Mutating a nanobody against an AsnC family regulator

The target is an AsnC family transcriptional regulator from Sphingomonadaceae.

Target sequence: MAKERLDSFDRRILEILQLNGELGPSELSARIHLSASQCSRRLQRLREEGYIQRTAAILDPEKLNLGISAYVSVRLRSQSTEIVSAFRERVEALPEVVSCDYTTGEIDFMLKVHTHDLASYSEFVNAKLFDGDLIDNMRTFVIMQQLKRTTSLTLDYC

Starting nanobody, numbered sequentially along the chain: EVQLLESGGGLVQPGGSLRLSCAASGFNGEFSLLSWVRQAPGKGPEWVSGILMYNGKTYYADSVKGRFTISRDNSKNTLYLQMNSLRAEDTAVYYCARDGAFFSFGGPDYRGQGTLVTVSS

Predicted structure:
């Protein structure tokens, strides 16, 4: 009957898992003073209800020789279904692109891209990303320094 | 107002050398990516070399590595391209560009008017 809501134990579980997603019910049990079976049921519910979408490793781009990171703003030639679909398919196929957001304002998409160096970035843009039939305007913003980077979300509003 | 002015182009024989200059004004060059781009007759633009001004790190296209050297003079706000061992295929109009303008298409043009380099015997 009652709609889903997070209680204090649910929030504590989410706090802990955002920092270390490998912890199971027994490790959580020790940290939040619930039984392992209660932690297991809460984890299952949090996953089923979509609070926890997935667990994945976070890699260091520099150790993978990905020394250039950039944001790329893109404005398409039109908003036709054909052009939008073609652009989205192109981006989905490009492993150098790690995010693509459809935004409000003067541009259509903001991408984040990782490549080895500026030479490989140039080759990527010219050979793989840019298509004058799809793209009207494109700008590159090379990231000089990452001052804050986290996957954690605040639980203050839930 | 942003201004980029290329100079130093000319006619040179194969194997020769030239030094291109780009005088920059109207922006804070310390936080810029500056690049050399070239466009040969009948071809699209080709990125040649770049420098991240804040740390001085340099980058080169494979076609010019070992022959070209990009450098800067912060006191004059000037970018240079030393071109050695020139080949006929280096013939092009050379432009300097700011903030990834070469990697930018449409919109404001942050490049100069260019300087012609002709490599011919």
């Amino acid at each position: 009957m009652a709609k889903e809501r997070l209680d204090s134990f649910d929030r504590r579980i989410l706090e802990i898992l955002q920092l270390n997603g490998e912890l199971g019910p027994s490790e959580l049990s020790a940290r939040i003073h619930l039984s392992a079976s209660q932690c297991s049921r809460r984890l299952q519910r949090l996953r089923e209800e979509g609070y926890i979408q997935r667990t994945a490793a976070i890699l260091d781009p520099e150790k993978l020789n990905l020394g250039i990171s950039a944001y790329v703003s893109v404005r398409l030639r039109s908003q036709s279904t054909e052009i939008v679909s073609a652009f989205r398919e192109r981006v989905e196929a490009l492993p150098e692109v790690v995010s693509c957001d459809y935004t409000t304002g003067e541009i259509d998409f903001m991408l984040k891209v990782h490549t080895h160096d500026l030479a490989s970035y140039s080759e990527f843009v010219n050979a793989k990303l840019f298509d004058g039939d799809l793209i009207d305007n494109m700008r590159t913003f090379v990231i000089m320094q990452q001052l804050k980077r986290t996957t954690s979300l605040t639980l203050d509003y839930c | 107002e942003v201004q980029l002015l290329e100079s130093g182009g000319g006619l040179v024989q194969p194997g020769g050398s030239l030094r291109l200059s780009c005088a920059a004004s109207g922006f804070n060059g310390e936080f810029s990516l500056l690049s050399w781009v070239r466009q040969a007759p009948g071809k699209g633009p080709e990125w040649v070399s770049g420098i991240l001004m804040y740390n001085g790190k340099t980058y080169y296209a494979d076609s010019v590595k070992g022959r070209f050297t990009i450098s800067r003079d912060n006191s004059k706000n000037t970018l240079y391209l030393q071109m050695n061992s020139l080949r006929a295929e280096d013939t092009a109009v050379y432009y300097c560009a700011r903030d990834g303008a070469f990697f930018s298409f449409g919109g404001p043009d942050y490049r100069g008017q260019g300087t012609l380099v002709t490599v011919s015997s």

None of these binders has been made or tested, so every structure and binding effect is a prediction.

Computationally, the binder carrying G50Y+F102H binds less well than the template, the best design so far, which for now is the starting nanobody. Its framework residue G50 grazes target L118, and F102 in CDR3 rests against target N126. The variant has no reliable pose. Tyrosine may crowd the space near target L118, but the two mutations cannot be judged separately.

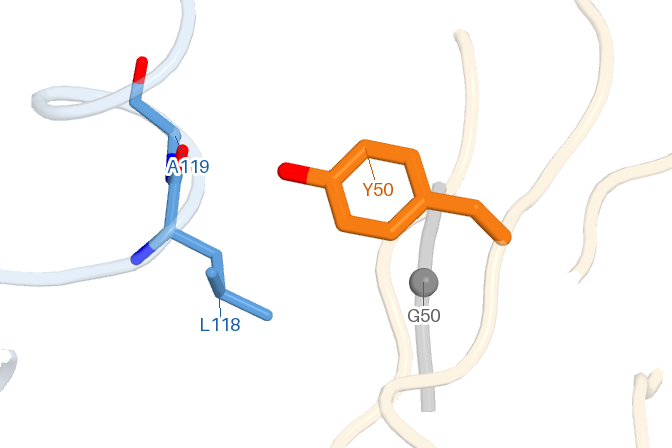
G50Y near target L118 and A119, with the old side chain gray, the new one orange and target residues blue. Here and below, any dashes link polar atoms that lie close in one sampled model; the text counts only contacts that most of the models share.

The next trial examines G50D+Y59F, and predicted binding is diminished. In the template, Y59 of CDR2 lies against target D117 and L118. The variant cannot be placed with confidence. Burying an aspartate beside the target's leucine could be costly, though losing the tyrosine hydroxyl may also matter.

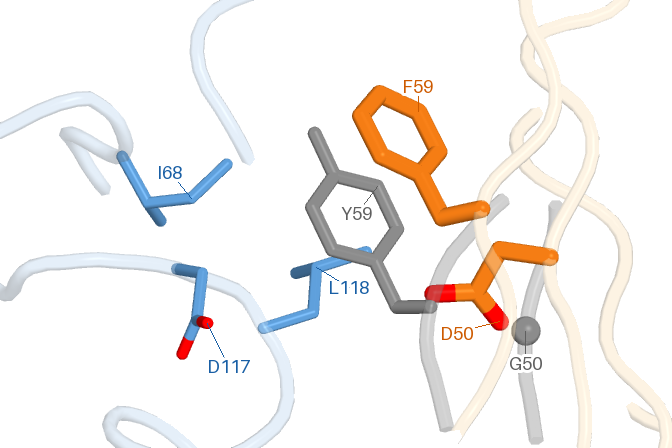
G50D+Y59F with target I68, D117 and L118.

Between the template and the Y59E+G107T variant, neither is the better predicted binder, so the template stays. E59 still meets target D117 and L118 and hydrogen bonds to the L118 backbone, but puts its negative charge near that of D117. Binder position 107 trades a faint touch on target N137 for contact with R139. The gains and the repulsion may cancel.

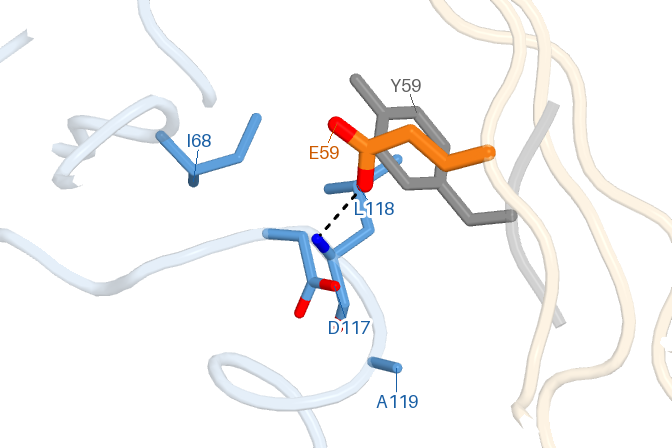
Y59E with target I68, D117, L118 and A119.

Following A101F+F105L, predicted affinity increases, and this variant becomes the template. A101 has no stable partner, whereas F101 reaches target R139. L105 gives up the contacts F105 makes with target F130 and M138, including a backbone hydrogen bond to M138. The pose shifts: binder F102 meets target Y121, and binder F103 leaves target L118, Y121 and S122 for V125 and F130. The benefit may come from this rearrangement of CDR3's aromatic rings.

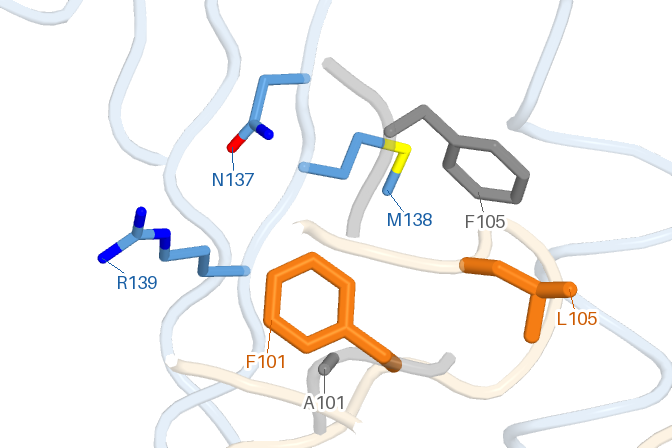
A101F+F105L with target N137, M138 and R139, the old binder laid onto the new pose.

In the computation, the binder with E30R+L52I compares unfavorably with the template. E30 in CDR1 makes no lasting contact, while L52 in CDR2 sits against target L118 and V142. Isoleucine branches closer to the backbone and may fit there less well, but no dependable pose emerges, and the charge reversal could contribute too.

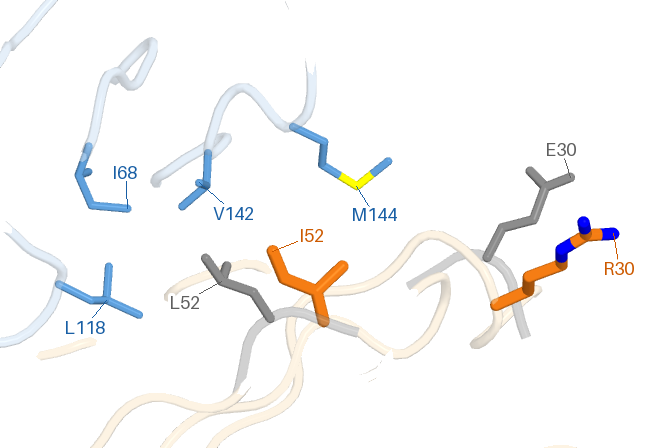
E30R+L52I with target I68, L118, V142 and M144.

Here the mutations are D99H+G100Y, and modelled binding is greatly diminished. Binder D99 only brushes target R139 and T140, and binder G100 brushes T140. With the variant's pose uncertain, one possibility is that this stretch of CDR3 lacks room for the added rings.

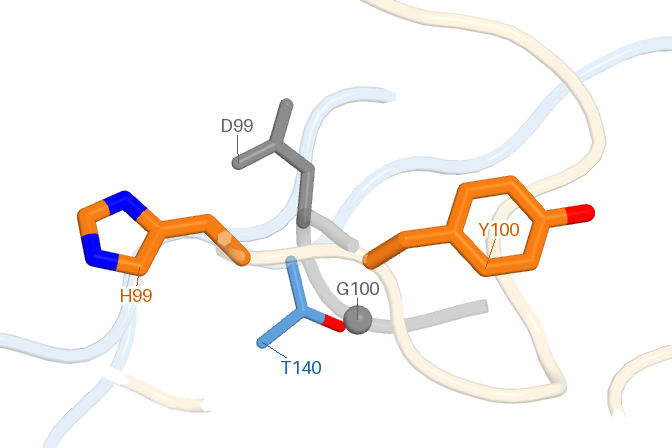
D99H+G100Y with target T140.

Of the template and the G100V variant, the better predicted binder by far is the variant, which is carried forward. Where glycine hardly reaches target T140, valine nestles against L118, Y121 and S122 on the target's helix, and its backbone hydrogen bonds to target N126. Binder D99 now hydrogen bonds to both the backbone and side chain of target T140, which binder L33 also contacts. Binder F102 and F103 lose target Y121 and V125, respectively. A compact nonpolar side chain seems to fill a gap and settle the loop.

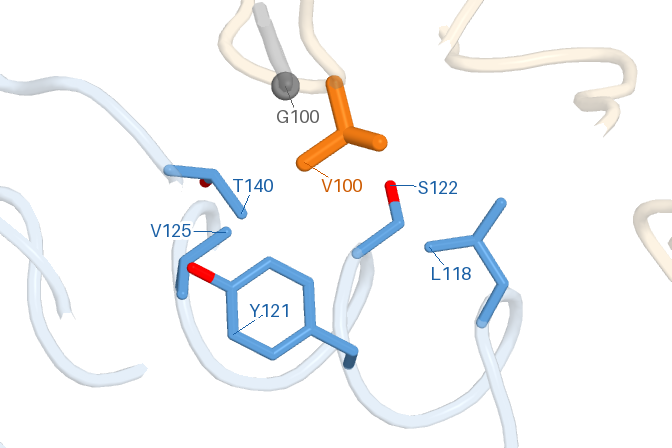
G100V with target L118, Y121, S122, V125 and T140, the old binder laid onto the new pose.

Expected affinity drops sharply after Y54H+F102L. H54 keeps the tyrosine's contact with target M144, but L102 loses both the packing and the backbone hydrogen bond that F102 has with target N126. Binder V100 also loses its bond to that asparagine, and binder L33 and L52 come away from target T140 and V142. Either mutation could be behind this wider loosening.

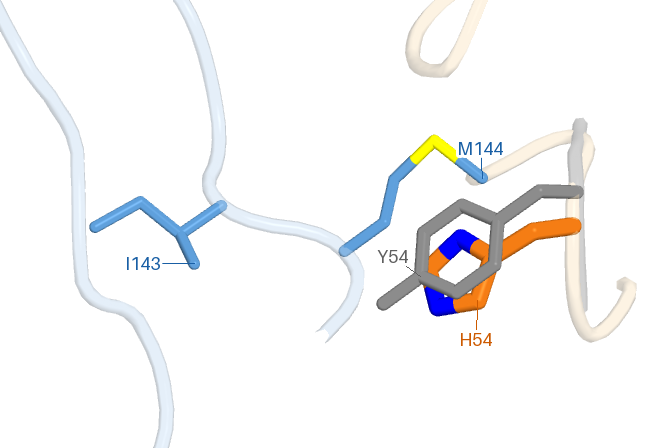
Y54H with target I143 and M144.

The binder carrying G29I+L105R is computed to bind far less well than the template. Position 29 has no steady contact before or after. Unlike L105, R105 lies against target F130 and M138 and hydrogen bonds to N126 and the M138 backbone. The pose shifts, bringing binder Y54, Y59 and F103 to target Q145, I68 and L118, respectively, while binder L33, W47 and L52 lose target T140, S122 and V142. The new contacts apparently do not make up for the old seating.

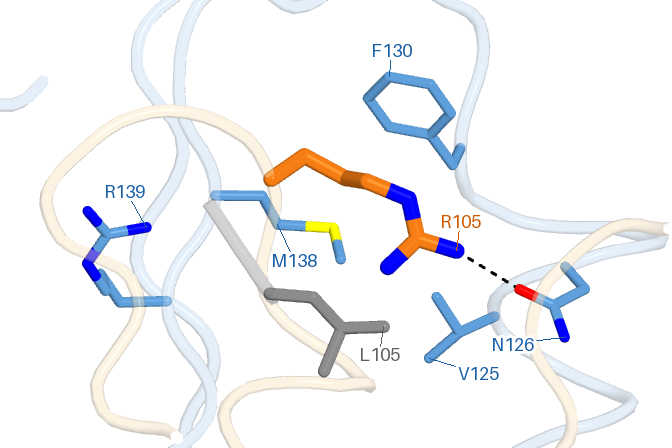
L105R with target V125, N126, F130, M138 and R139, the old binder laid onto the new pose.

This trial examines S32E+F103Y. Predicted binding is enhanced, and both mutations join the template. Neither serine nor glutamate at position 32 holds a target contact. F103 touches target F130 and M138, and Y103 keeps only F130. Binder F101 moves from target R139 to F130, and binder F102 loses its backbone hydrogen bond to target N126. Gathering rings around target F130 may help, but the contacts do not clearly explain the gain.

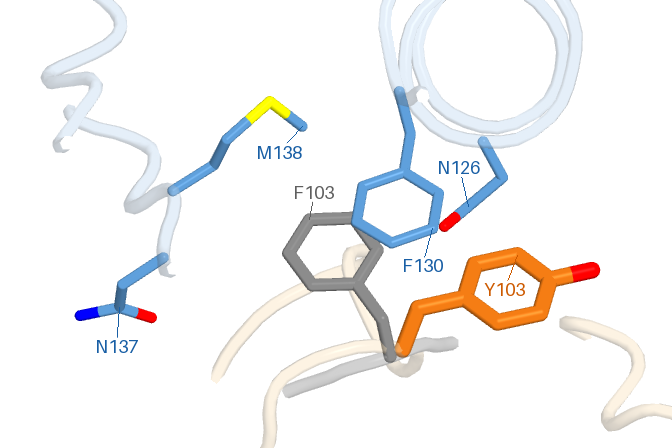
F103Y with target N126, F130, N137 and M138.

Between the template and the D99L variant, the template is much the better predicted binder. D99 hydrogen bonds to the backbone and side chain of target T140, which a leucine side chain cannot do despite its similar size. The variant has no trustworthy pose, and the loss of this polar anchor is the likely cause.

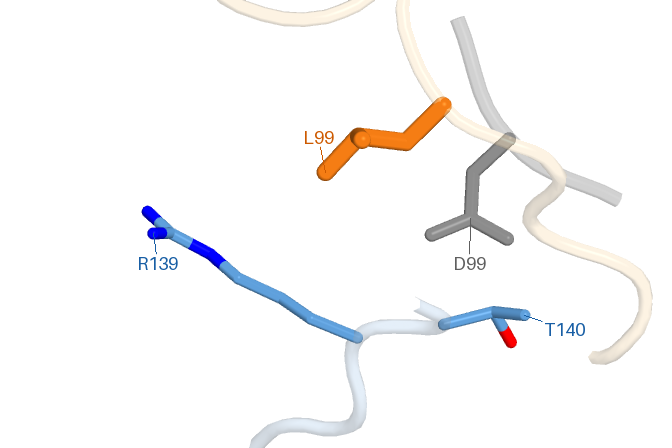
D99L with target R139 and T140.

With V100Y, computed affinity falls steeply. V100 fits against target L118, Y121 and S122, while the tyrosine variant cannot be positioned reliably. Since valine far outperforms both glycine and tyrosine, the site probably rewards filling but has limited room.

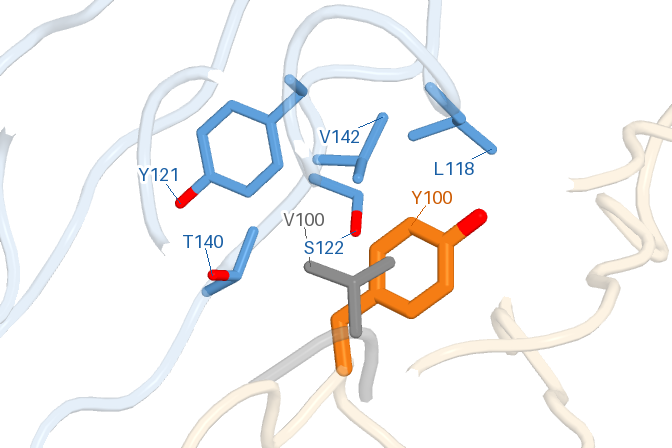
V100Y with target L118, Y121, S122, T140 and V142.

Computationally, the G50V+F102L binder fares far worse than the template. V50 presses on target L118, which glycine only grazes, and L102 turns a light touch on target N126 into closer contact and a backbone hydrogen bond. However, binder V100 loses target L118, and binder F101 loses target F130. Added bulk at position 50 may compete with CDR3 for the leucine, though the trial does not isolate it.

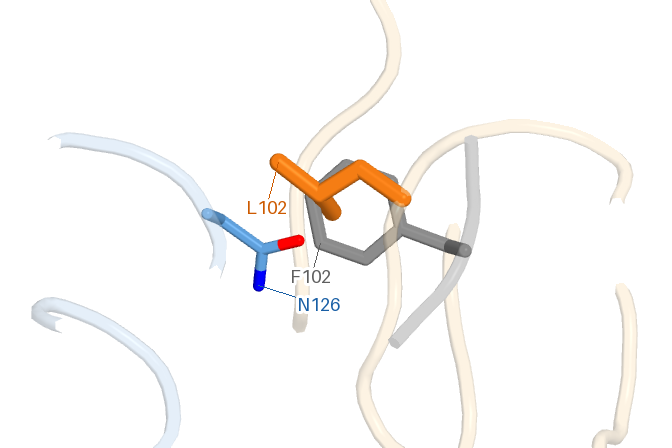
F102L with target N126.

Next comes Y54L+Y59K, which greatly weakens predicted binding. The template's two tyrosines cover target M144 and the D117 and L118 pair, respectively. Lysine might seem a natural partner for target D117, but there is no credible pose to show such a pairing. Losing two broad aromatic surfaces may outweigh any attraction.

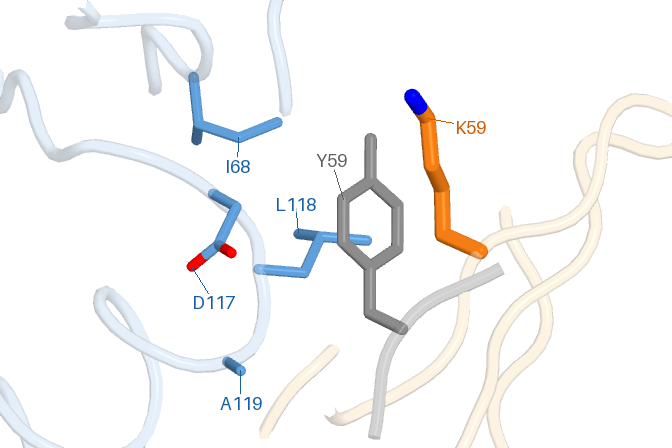
Y59K with target I68, D117, L118 and A119.

Of the template and the V100E+Y103F variant, the predictions strongly prefer the template. E100 keeps none of valine's contacts with the target's helix, and F103 only skims target F130, where Y103 sits firmly. Binder D99 loses its hydrogen bonds to target T140, and binder F101 moves from target V125 to L118. A charge probably suits valine's largely nonpolar site poorly, although Y103F may share the blame.

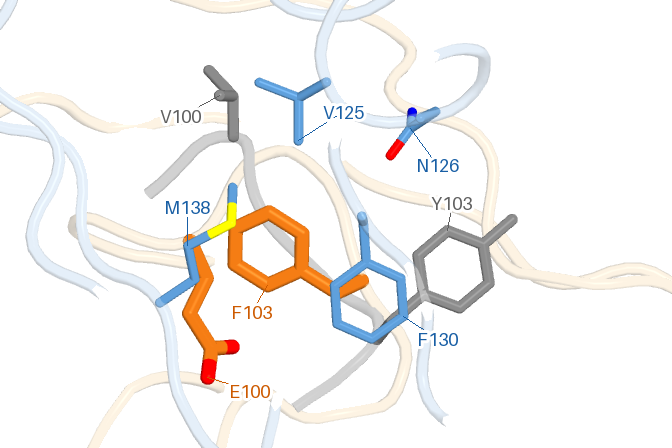
V100E+Y103F with target V125, N126, F130 and M138, the old binder laid onto the new pose.

The best design overall carries S32E+G100V+A101F+F103Y+F105L. It is predicted to bind far better than the starting nanobody, with moderate confidence in the modelled interface.

Final sequence: EVQLLESGGGLVQPGGSLRLSCAASGFNGEFELLSWVRQAPGKGPEWVSGILMYNGKTYYADSVKGRFTISRDNSKNTLYLQMNSLRAEDTAVYYCARDVFFYSLGGPDYRGQGTLVTVSS

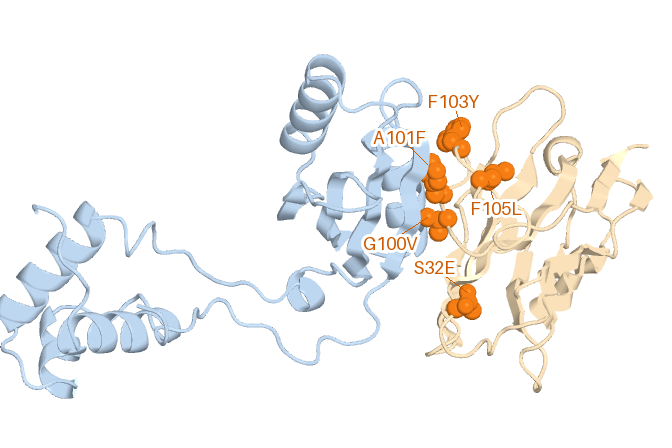
The final complex, target pale blue and binder pale orange, with side chains that differ from the start as orange spheres.

The predictions favor a binder whose CDR3 grips both the target's helix and its nearby strand. The clearest preferences, each backed by a single mutation, are a compact nonpolar valine at position 100, against target L118, Y121 and S122, and an aspartate at 99 to hydrogen bond with target T140. Paired mutations support aromatic rings at 101 and 103 around target F130, with F101 also reaching target V125 and M138. Binder S104 and Y110, never varied, add hydrogen bonds along target D136, N137 and R139.

Around that core, the favored design keeps its aromatic and nonpolar side chains: L33, W47 and Y59 on target L118, L52 on target V142, and F31 and Y54 on target M144. It also keeps G50 and F102, whose replacements all fare worse, though only ever in pairs. The predictions argue against a nonpolar replacement at 99, a large ring or probably a charge at 100, and new contacts that come at the expense of this core.